# Nanobody substitutions against a zinc-binding domain-containing protein

The target, a zinc-binding domain-containing protein: MASSSRRCCENDPNSFCYTCGEYMLKKQRNTITSFVKKAYFWYFGMKLGDQDKYWAPHFTCRSCVEKLRNWTLGKSLSLPFGIPMVWREPQNHVDDCHFCLCKIAGYNNRSKSNIVYPNLKSAMRPVAHCENIPVPTRPEAFDSANISESESDEKDLDFTVKNEVQ

The starting nanobody, numbered sequentially along its chain: QVQLVESGGGLVRTGGSLRLSCAASGSKLNLNIVKWYRQAPGLQREWIATIFPDGRAAYASSVEGRFTGSRENEETVYLYLNNLEPEDTAVYYCEVFDRGTFREYWGQGTQVTVSS

Here is the predicted structure of the unmutated complex.
């Protein structure tokens, strides 16, 4: 269980977006809500999981959440990718750890676009939409979940994504 | 309307190999993420592999290095099982979340039995 030892990654895993893998300033971190989990599942066909794992981020960035929300509302905006960041336990922290290999020190909101991200077995980069990975059409059933995540006064709907095995 | 059928299971000795296939009708597997799971008697279903539309794959640590997923064509995906161990004995399932219908589909499963 070397991966469960007390060794610290160079960067906090929660400095990176679960969805796109890109660096987030602390104020840009959005909690992964049941709405985000549902939208993520419908958009990618993948369960947003790993929230009990130290090797996966527990937040999403504002940009990804806003694009998912706009997609659920039927707007023409979509994420720039059809396969999200894929997280797995690093084999080591020398050449297979996103959080150790990314150089994020000294970046701010304006300069962070210059960060170069590695493509690793434990942290596979998103893949842009293309002919084989088209932007998905919004499901009719999603409308009730949209209402629960809006600024409406309705209480949270019990969105339960059963523990689906990856 | 979407139907998945697994095949290729069988009885094999420790260290042996099998090729499982997942064949679809009513869905284009080349546009969808295909996942492989297995379930041993009395245990919960376990994720073992995900094969992405671009050909990349991700594997559970228990099978990485031994199992390889690949795409054959628009309707068929393979899972190659190498260096099999008795602990790999299970019913193997493929699963697709079909983006055309927004539903999960599962095959019936194919039995893999690894003898010592």
């Amino acid at each position: 269980m070397a991966s469960s030892s007390r060794r610290c990654c160079e960067n906090d895993p929660n400095s990176f977006c679960y969805t796109c893998g890109e660096y987030m300033l602390k104020k840009q971190r959005n909690t992964i809500t049941s709405f985000v989990k549902k939208a993520y599942f419908w958009y990618f066909g993948m369960k947003l999981g790993d929230q009990d794992k130290y090797w996966a981020p527990h937040f999403t960035c504002r940009s990804c959440v806003e694009k998912l929300r706009n997609w659920t509302l039927g707007k023409s905006l979509s994420l720039p990718f059809g396969i999200p960041m894929v997280w797995r336990e690093p084999q080591n922290h020398v050449d297979d750890c996103h959080f150790c290999l990314c150089k994020i020190a000294g970046y701010n909101n304006r300069s962070k676009s210059n960060i170069v991200y590695p493509n690793l077995k434990s942290a596979m980069r998103p893949v842009a939409h293309c002919e084989n990975i088209p932007v998905p059409t919004r499901p009719e059933a999603f409308d009730s979940a949209n209402i629960s995540e809006s600024e409406s006064d309705e209480k949270d709907l019990d969105f339960t994504v059963k523990n689906e095995v990856q | 309307q979407v139907q998945l059928v697994e095949s290729g299971g069988g009885l094999v000795r420790t260290g042996g190999s099998l090729r499982l296939s997942c064949a679809a009708s009513g869905s284009k597997l080349n546009l969808n993420i295909v996942k492989w799971y297995r379930q041993a008697p009395g245990l919960q279903r376990e994720w073992i592999a995900t094969i992405f539309p671009d050909g990349r794959a991700a594997y559970a640590s228990s099978v990485e290095g031994r199992f390889t997923g690949s795409r054959e064509n628009e309707e068929t995906v393979y899972l190659y099982l190498n260096n099999l161990e008795p602990e790999d004995t299970a019913v193997y399932y493929c699963e697709v979340f079909d983006r055309g219908t927004f539903r999960e589909y599962w095959g019936q499963g194919t039995q893999v039995t690894v003898s010592s």

All structures and outcomes here are computed predictions, and none has been confirmed by experiment.

## F52R/D54E/F97Y

In the starting nanobody, the first template, CDR2 residue Phe52 rests against target Met46, Ile83 and Val86, and Asp54 against Ile83 and Val127. In CDR3, Phe97 meets target Phe41, Trp42 and Gly45. How does this candidate compare?

The predicted loss is large, and no reliable binding arrangement emerges. Placing arginine's charge among nonpolar side chains is one plausible cause.

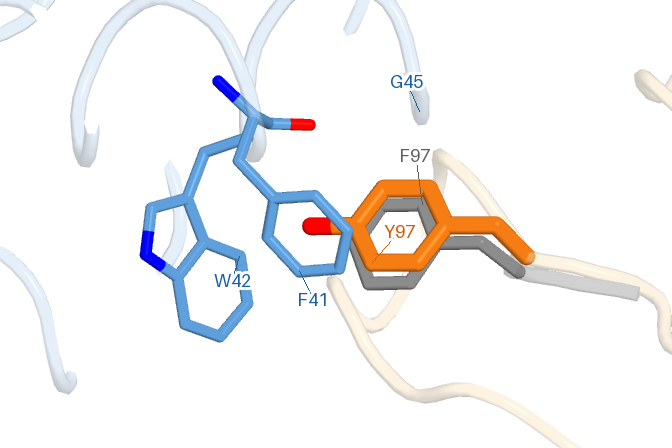
F97Y beside target Phe41, Trp42 and Gly45, with the old side chain gray, the new one orange and target residues blue. The close-ups each come from a single predicted structure, whose polar contacts are dashed; only those that persist from model to model count as bonds in the text.

## N30Q/P53H

The nanobody's Asn30, in CDR1, grazes target Asn132, while Pro53 lies against target Ile133. What follows from enlarging both?

Predicted binding is much weaker, with no dependable pose. Losing proline's rigidity may unsettle CDR2, though neither substitution is tested alone.

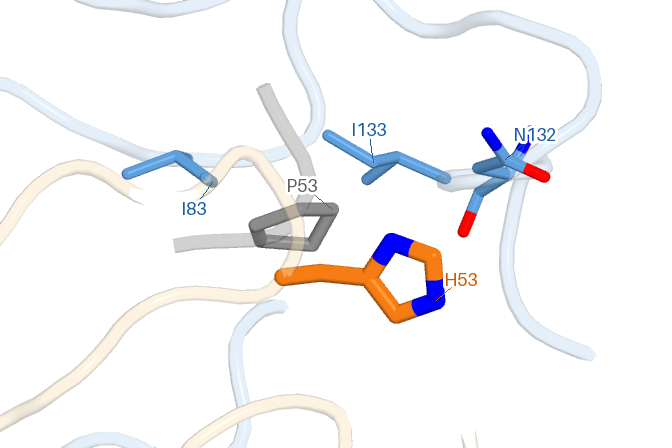
P53H near target Ile83, Asn132 and Ile133.

## R56Y/Y59E/F97W

In CDR2, Arg56 touches target Met124 and hydrogen-bonds to the Arg125 backbone, while Tyr59 bonds through its own backbone to target Arg88. Phe97 sits by target Phe41 and Trp42. What happens when all three change?

The modelled interaction gets far weaker, and the nanobody's placement is uncertain. Tryptophan may be too bulky for the Phe97 site.

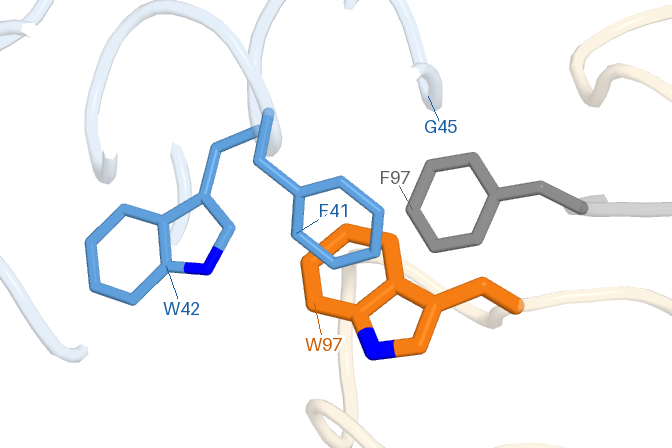
F97W with target Phe41, Trp42 and Gly45.

## L31Y/F97I/R99Y

Leu31 in CDR1 contacts target Asn132, and Phe97 meets the target's Phe41 and Trp42. Arg99 in CDR3 leans on target Phe44 and hydrogen-bonds to the backbones of Tyr43 and Phe44. How does this trio fare?

It brings a large predicted loss and no trustworthy complex. Isoleucine lacks a flat aromatic face, and tyrosine probably cannot reproduce arginine's backbone bonds.

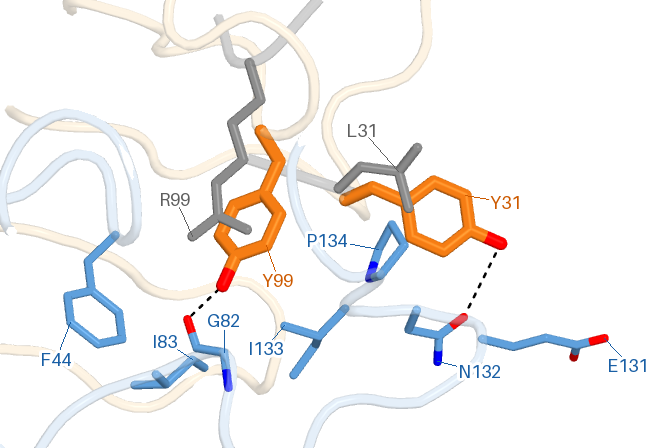
R99Y and L31Y with target Phe44, Gly82, Asn132 and Pro134.

## F52Y/D54S/R56L

These CDR2 residues span the target from Met46 and Ile83, beside Phe52, to Val127 beside Asp54 and Met124 beside Arg56. What does removing both charges and adding a ring hydroxyl do?

Predicted binding falls sharply. With no credible pose to inspect, the cause is unclear, although a hydroxyl may suit Phe52's nonpolar surroundings poorly.

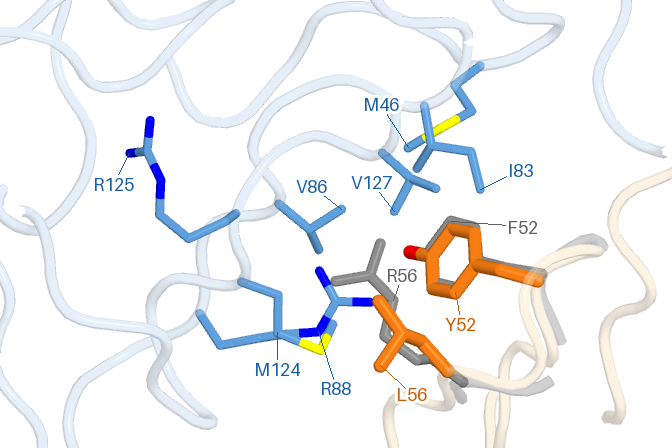
F52Y and R56L near target Met46, Ile83, Val86 and Met124.

## N30F/D54N

The nanobody's Asn30 only skims target Asn132, and its Asp54 lies against target Ile83 and Val127. What is the effect of a ring at the first position and an amide at the second?

A large predicted loss follows, without a settled pose. The original contacts offer no clear explanation.

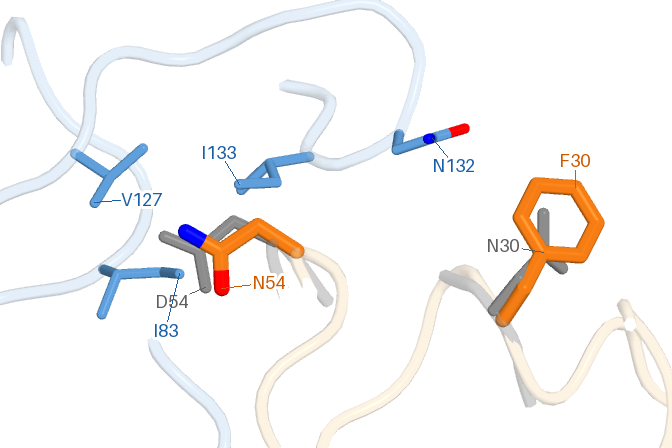
D54N and N30F near target Ile83, Val127, Asn132 and Ile133.

## A57P/Y59F/R99M

In CDR2, Ala57 brushes target Met124 and the Tyr59 backbone bonds to target Arg88. Arg99 bonds to the target backbone at Tyr43 and Phe44. How do less polar replacements perform?

The modelled interaction is much weaker, and its geometry is unresolved. Methionine has much of arginine's reach but none of its side-chain hydrogen-bond donors, which may matter here.

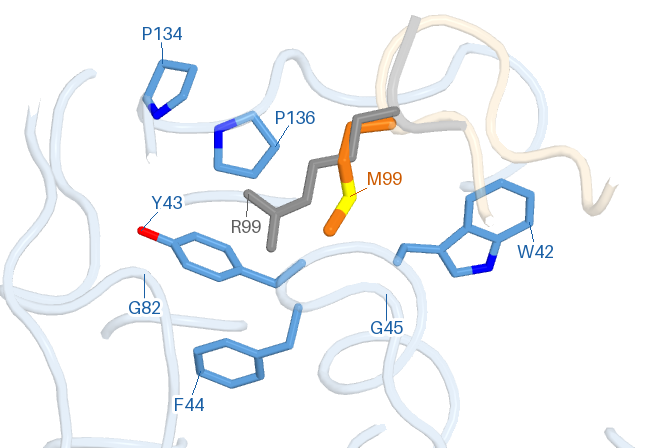
R99M beside target Tyr43, Phe44 and Gly45.

## F52Y/F97V/F102H

Phe52 covers target Met46, Ile83 and Val86. In CDR3, Phe97 and Phe102 both touch target Trp42, and Phe102 also meets Pro139. What comes of replacing these phenylalanines?

Predicted binding is weaker. Tyr52 keeps the old contacts and adds target Met124, while His102 keeps its own and bonds to the target's Thr137 backbone. Val97, however, no longer reaches Trp42, and that gap may outweigh the additions.

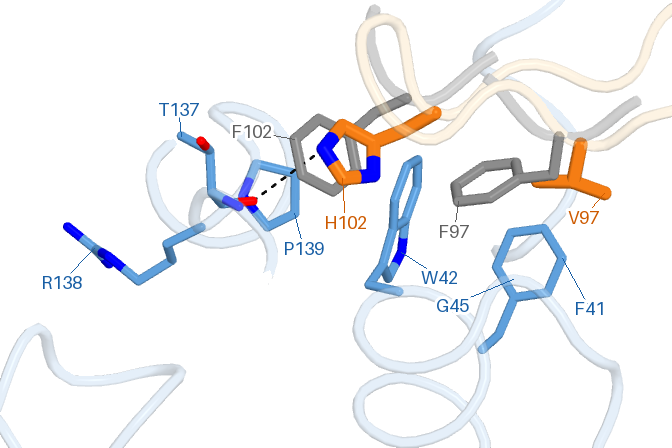
F102H and F97V with target Phe41, Trp42, Thr137 and Pro139.

## F52W/R56A

Phe52 sits on the target's Met46, Ile83 and Val86, with Arg56 nearby at target Met124 and Arg125. How does growing one side chain and trimming the other work out?

The candidate shows a large predicted loss and cannot be placed reliably. Tryptophan may crowd the nonpolar patch, while alanine gives up arginine's reach.

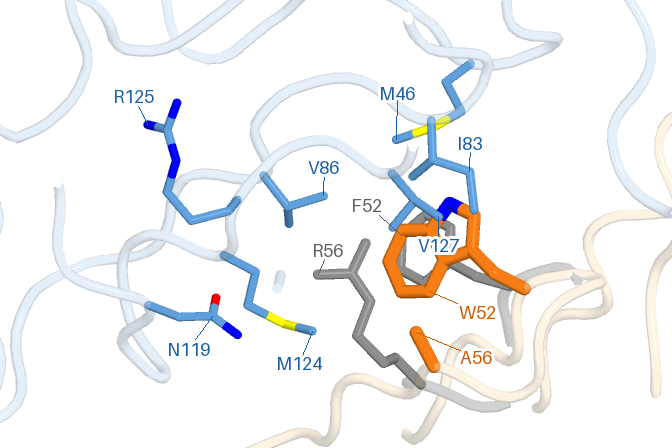
F52W and R56A near target Met46, Ile83, Met124 and Arg125.

## A58S/G100Q/F102H

Ala58 in CDR2 lightly touches target Arg88. In CDR3, Gly100 has no consistent partner, and Phe102 contacts target Trp42 and Pro139. What do more polar residues do here?

They give a predicted gain, and this candidate becomes the template. In a shifted pose, Gln100 hydrogen-bonds to target Thr137 and the Val135 backbone. His102 keeps the ring contacts and bonds to the Thr137 backbone, while Ser58 stays peripheral. Pairing with the exposed polar groups of this target loop probably helps, though the credit cannot be divided.

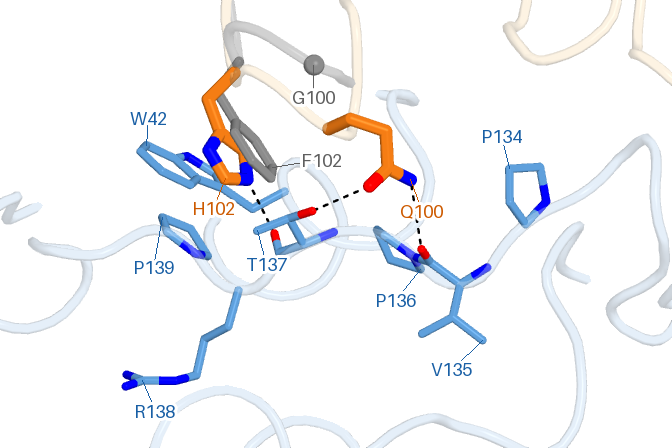
F102H and G100Q with target Trp42, Val135, Thr137 and Pro139.

## N32Q/R56I/A57P

Asn32 in CDR1 makes no lasting target contact. Arg56 engages target Met124 and the Arg125 backbone, and Ala57 grazes Met124. Where does this combination land?

Predicted binding is essentially unchanged, so the template stays. The pose moves: Gln32 reaches target Ile133, Ile56 meets Arg88 and Lys121, and Pro57 skims Arg88. The nanobody's Leu31, Phe52 and Pro53 each lose contact with a partner, so the changes appear to cancel.

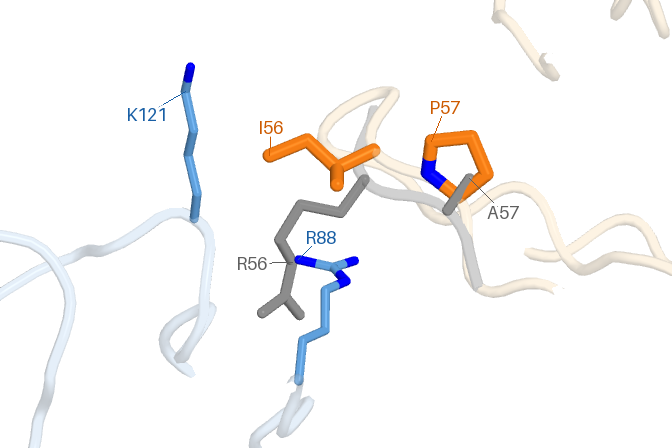
R56I and A57P beside target Arg88 and Lys121.

## L31Y/N32Q

The template's Leu31 rests on target Asn132 and Pro134, while Asn32 has no regular partner. What does enlarging both CDR1 residues do?

The modelled interaction gets stronger, and both substitutions carry forward. Tyr31 retains only Asn132 and Gln32 finds no steady partner, so the contacts do not explain the gain. L31Y also appeared in a large predicted loss, suggesting that its companions there, F97I and R99Y, were the problem.

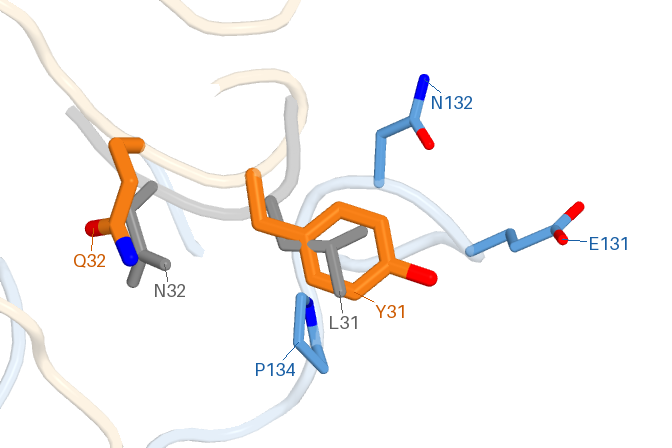
L31Y and N32Q near target Glu131, Asn132 and Pro134.

## Y31T/D54V/A57P

The nanobody's Tyr31 contacts target Asn132, its Asp54 now only brushes Val127, and its Ala57 grazes Met124. How do two branched residues and a proline compare?

The result is a predicted gain, making this the template. Thr31 touches target Asn132 and Pro134, Val54 settles against Ile133, and Pro57 stays near Met124. Arg56 loses its bond to target Arg125 and approaches the like-charged Lys121. Valine may suit this nonpolar spot better than aspartate or the polar replacements tried earlier, though its effect is not isolated.

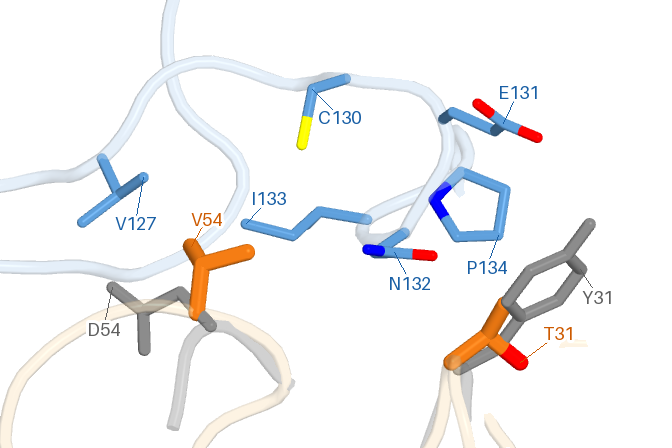
Y31T and D54V with target Val127, Asn132, Ile133 and Pro134.

## S58F/Y59H/R99L

Ser58 skims target Val86, Arg88 and Met124, and the Tyr59 backbone bonds to Arg88. Arg99 now lies against target Phe44, Gly45 and Pro136, bonding to the Gly82 backbone and, through its own backbone, to Thr137. What happens on replacing them?

Predicted binding drops steeply, leaving no convincing pose. Leucine's side chain cannot bond to Gly82, and a ring at position 58 may also crowd the interface.

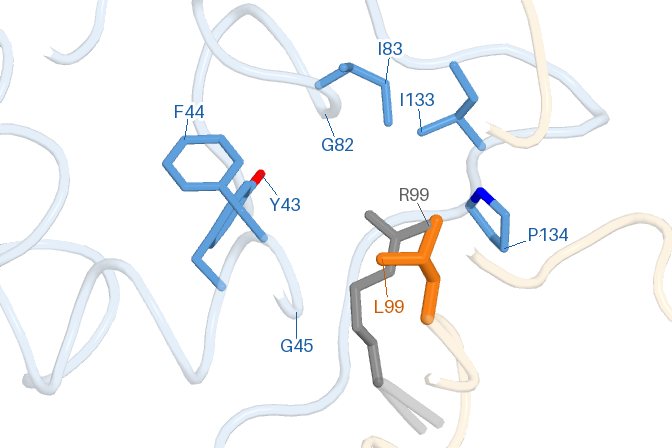
R99L near target Phe44, Gly45 and Gly82.

## T31I/F52V/H102V

Thr31 meets target Asn132 and Pro134, and Phe52 covers Met46, Ile83 and Val86. His102 touches target Trp42 and Pro139 and bonds to the Thr137 backbone. How do aliphatic replacements fare?

The predicted loss is large, and the binding mode is uncertain. The valines probably cover less surface than the rings did, and Val102 cannot make histidine's hydrogen bond.

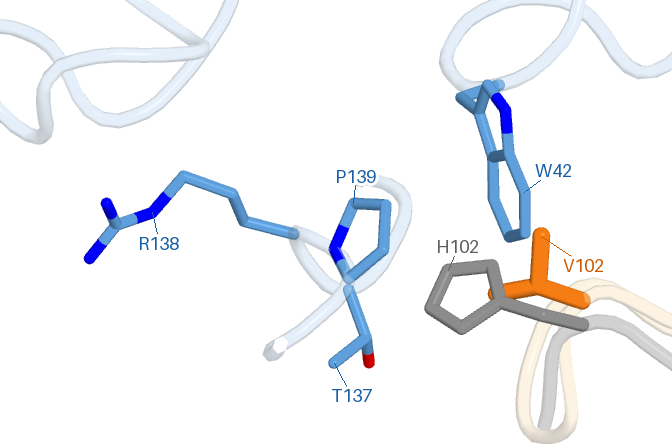
H102V beside target Trp42, Thr137 and Pro139.

## P57I/F97E/H102Y

Pro57 makes glancing contact with target Met124. Phe97 and His102 share target Trp42, and His102 also bonds to the Thr137 backbone. What does this candidate do?

The modelled interaction weakens greatly, with no reliable arrangement. A likely contributor is glutamate's charge beside the target's aromatic Phe41 and Trp42.

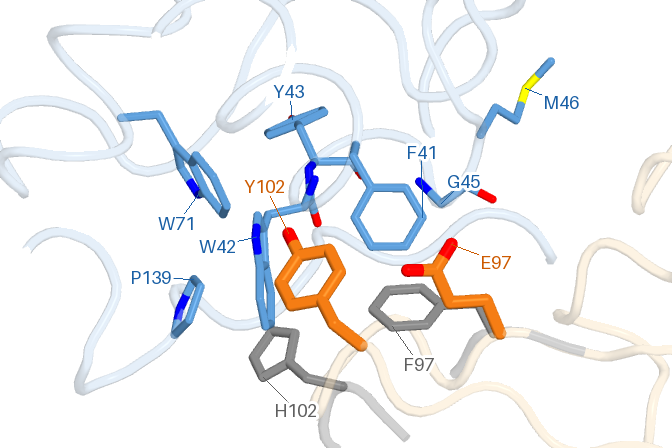
H102Y and F97E with target Phe41, Trp42 and Pro139.

## F52L/R56L/F97T

Phe52 and Phe97 cover the target's nonpolar patches around Met46 and Trp42. Arg56 touches target Met124 and the positively charged Lys121. What follows from shortening all three?

Predicted binding is far weaker. Leu52 keeps only target Ile83, Leu56 only Met124 and Thr97 only Phe41, while the nanobody's Lys35 loses its bond to the target's Gly45 backbone. Lost packing apparently outweighs any relief of charge repulsion.

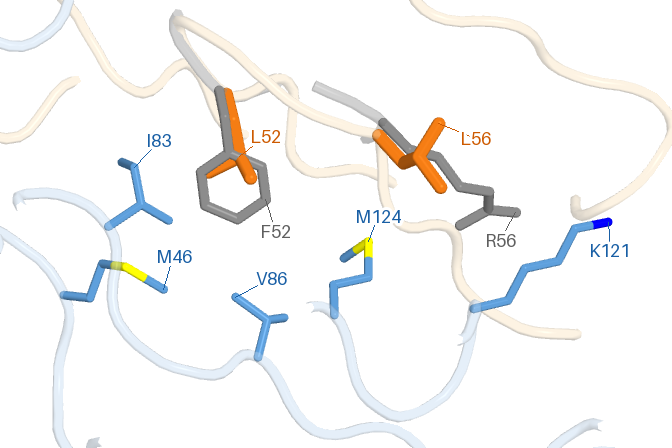
F52L and R56L with target Met46, Ile83, Val86, Lys121 and Met124.

## F52L/R56S/R99G

Phe52 contacts target Met46, Ile83 and Val86, Arg56 meets Lys121 and Met124, and Arg99 reaches Phe44, Gly82 and Pro136. How do smaller residues compare?

They produce a large predicted loss and no dependable complex. Glycine removes Arg99's entire side chain, probably compounding poorer coverage by Leu52.

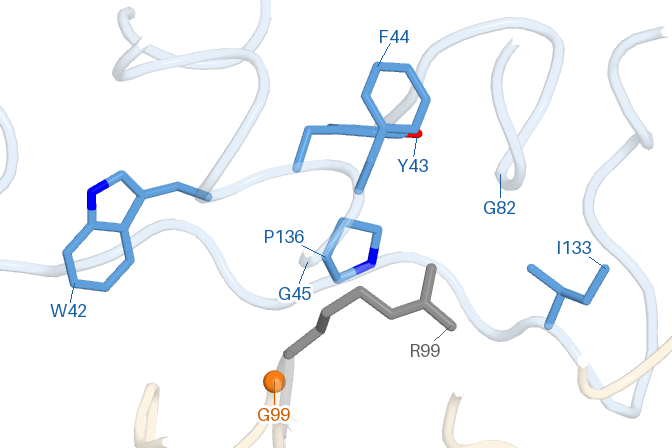
R99G near target Phe44, Gly45, Gly82 and Pro136.

## What the predictions favor

The best design is the template left by Y31T/D54V/A57P. It differs from the start by L31T/N32Q/D54V/A57P/A58S/G100Q/F102H, with a confidently modelled interface and much stronger predicted binding.

Its sequence: QVQLVESGGGLVRTGGSLRLSCAASGSKLNTQIVKWYRQAPGLQREWIATIFPVGRPSYASSVEGRFTGSRENEETVYLYLNNLEPEDTAVYYCEVFDRQTHREYWGQGTQVTVSS

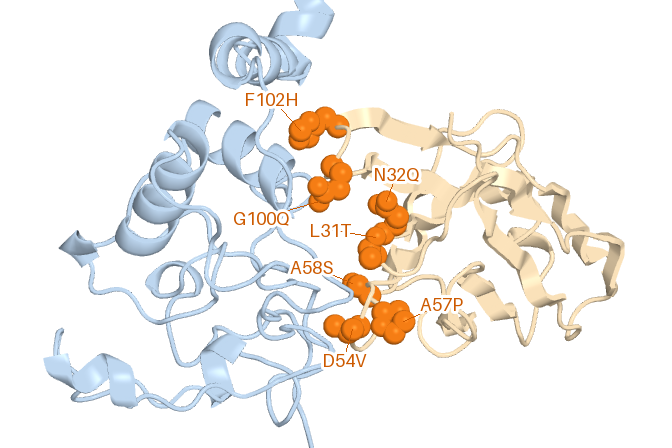
The whole final complex, with the target pale blue, the nanobody pale orange and side chains that differ from the start as orange spheres.

The predictions favor keeping the nanobody's Phe52 against target Met46, Ile83 and Val86, and Phe97 against Phe41, Trp42 and Gly45. They also favor Arg99, whose long side chain combines packing with hydrogen bonding to the target backbone. Every candidate replacing one of these shows a predicted loss, although each carries other substitutions too. The same holds for Tyr59, whose backbone bond to target Arg88 does not explain a side-chain preference.

Around this core, the target loop from Val135 to Pro139 appears to suit hydrogen-bonding residues such as Gln100 and His102, with the latter's ring still touching Trp42. Target Ile133 suits compact nonpolar partners such as Pro53 and Val54, while nanobody position 31 accepts varied side chains. The changes to avoid are shrinking, enlarging or charging the core phenylalanines, and stripping position 99 of its reach to the target backbone.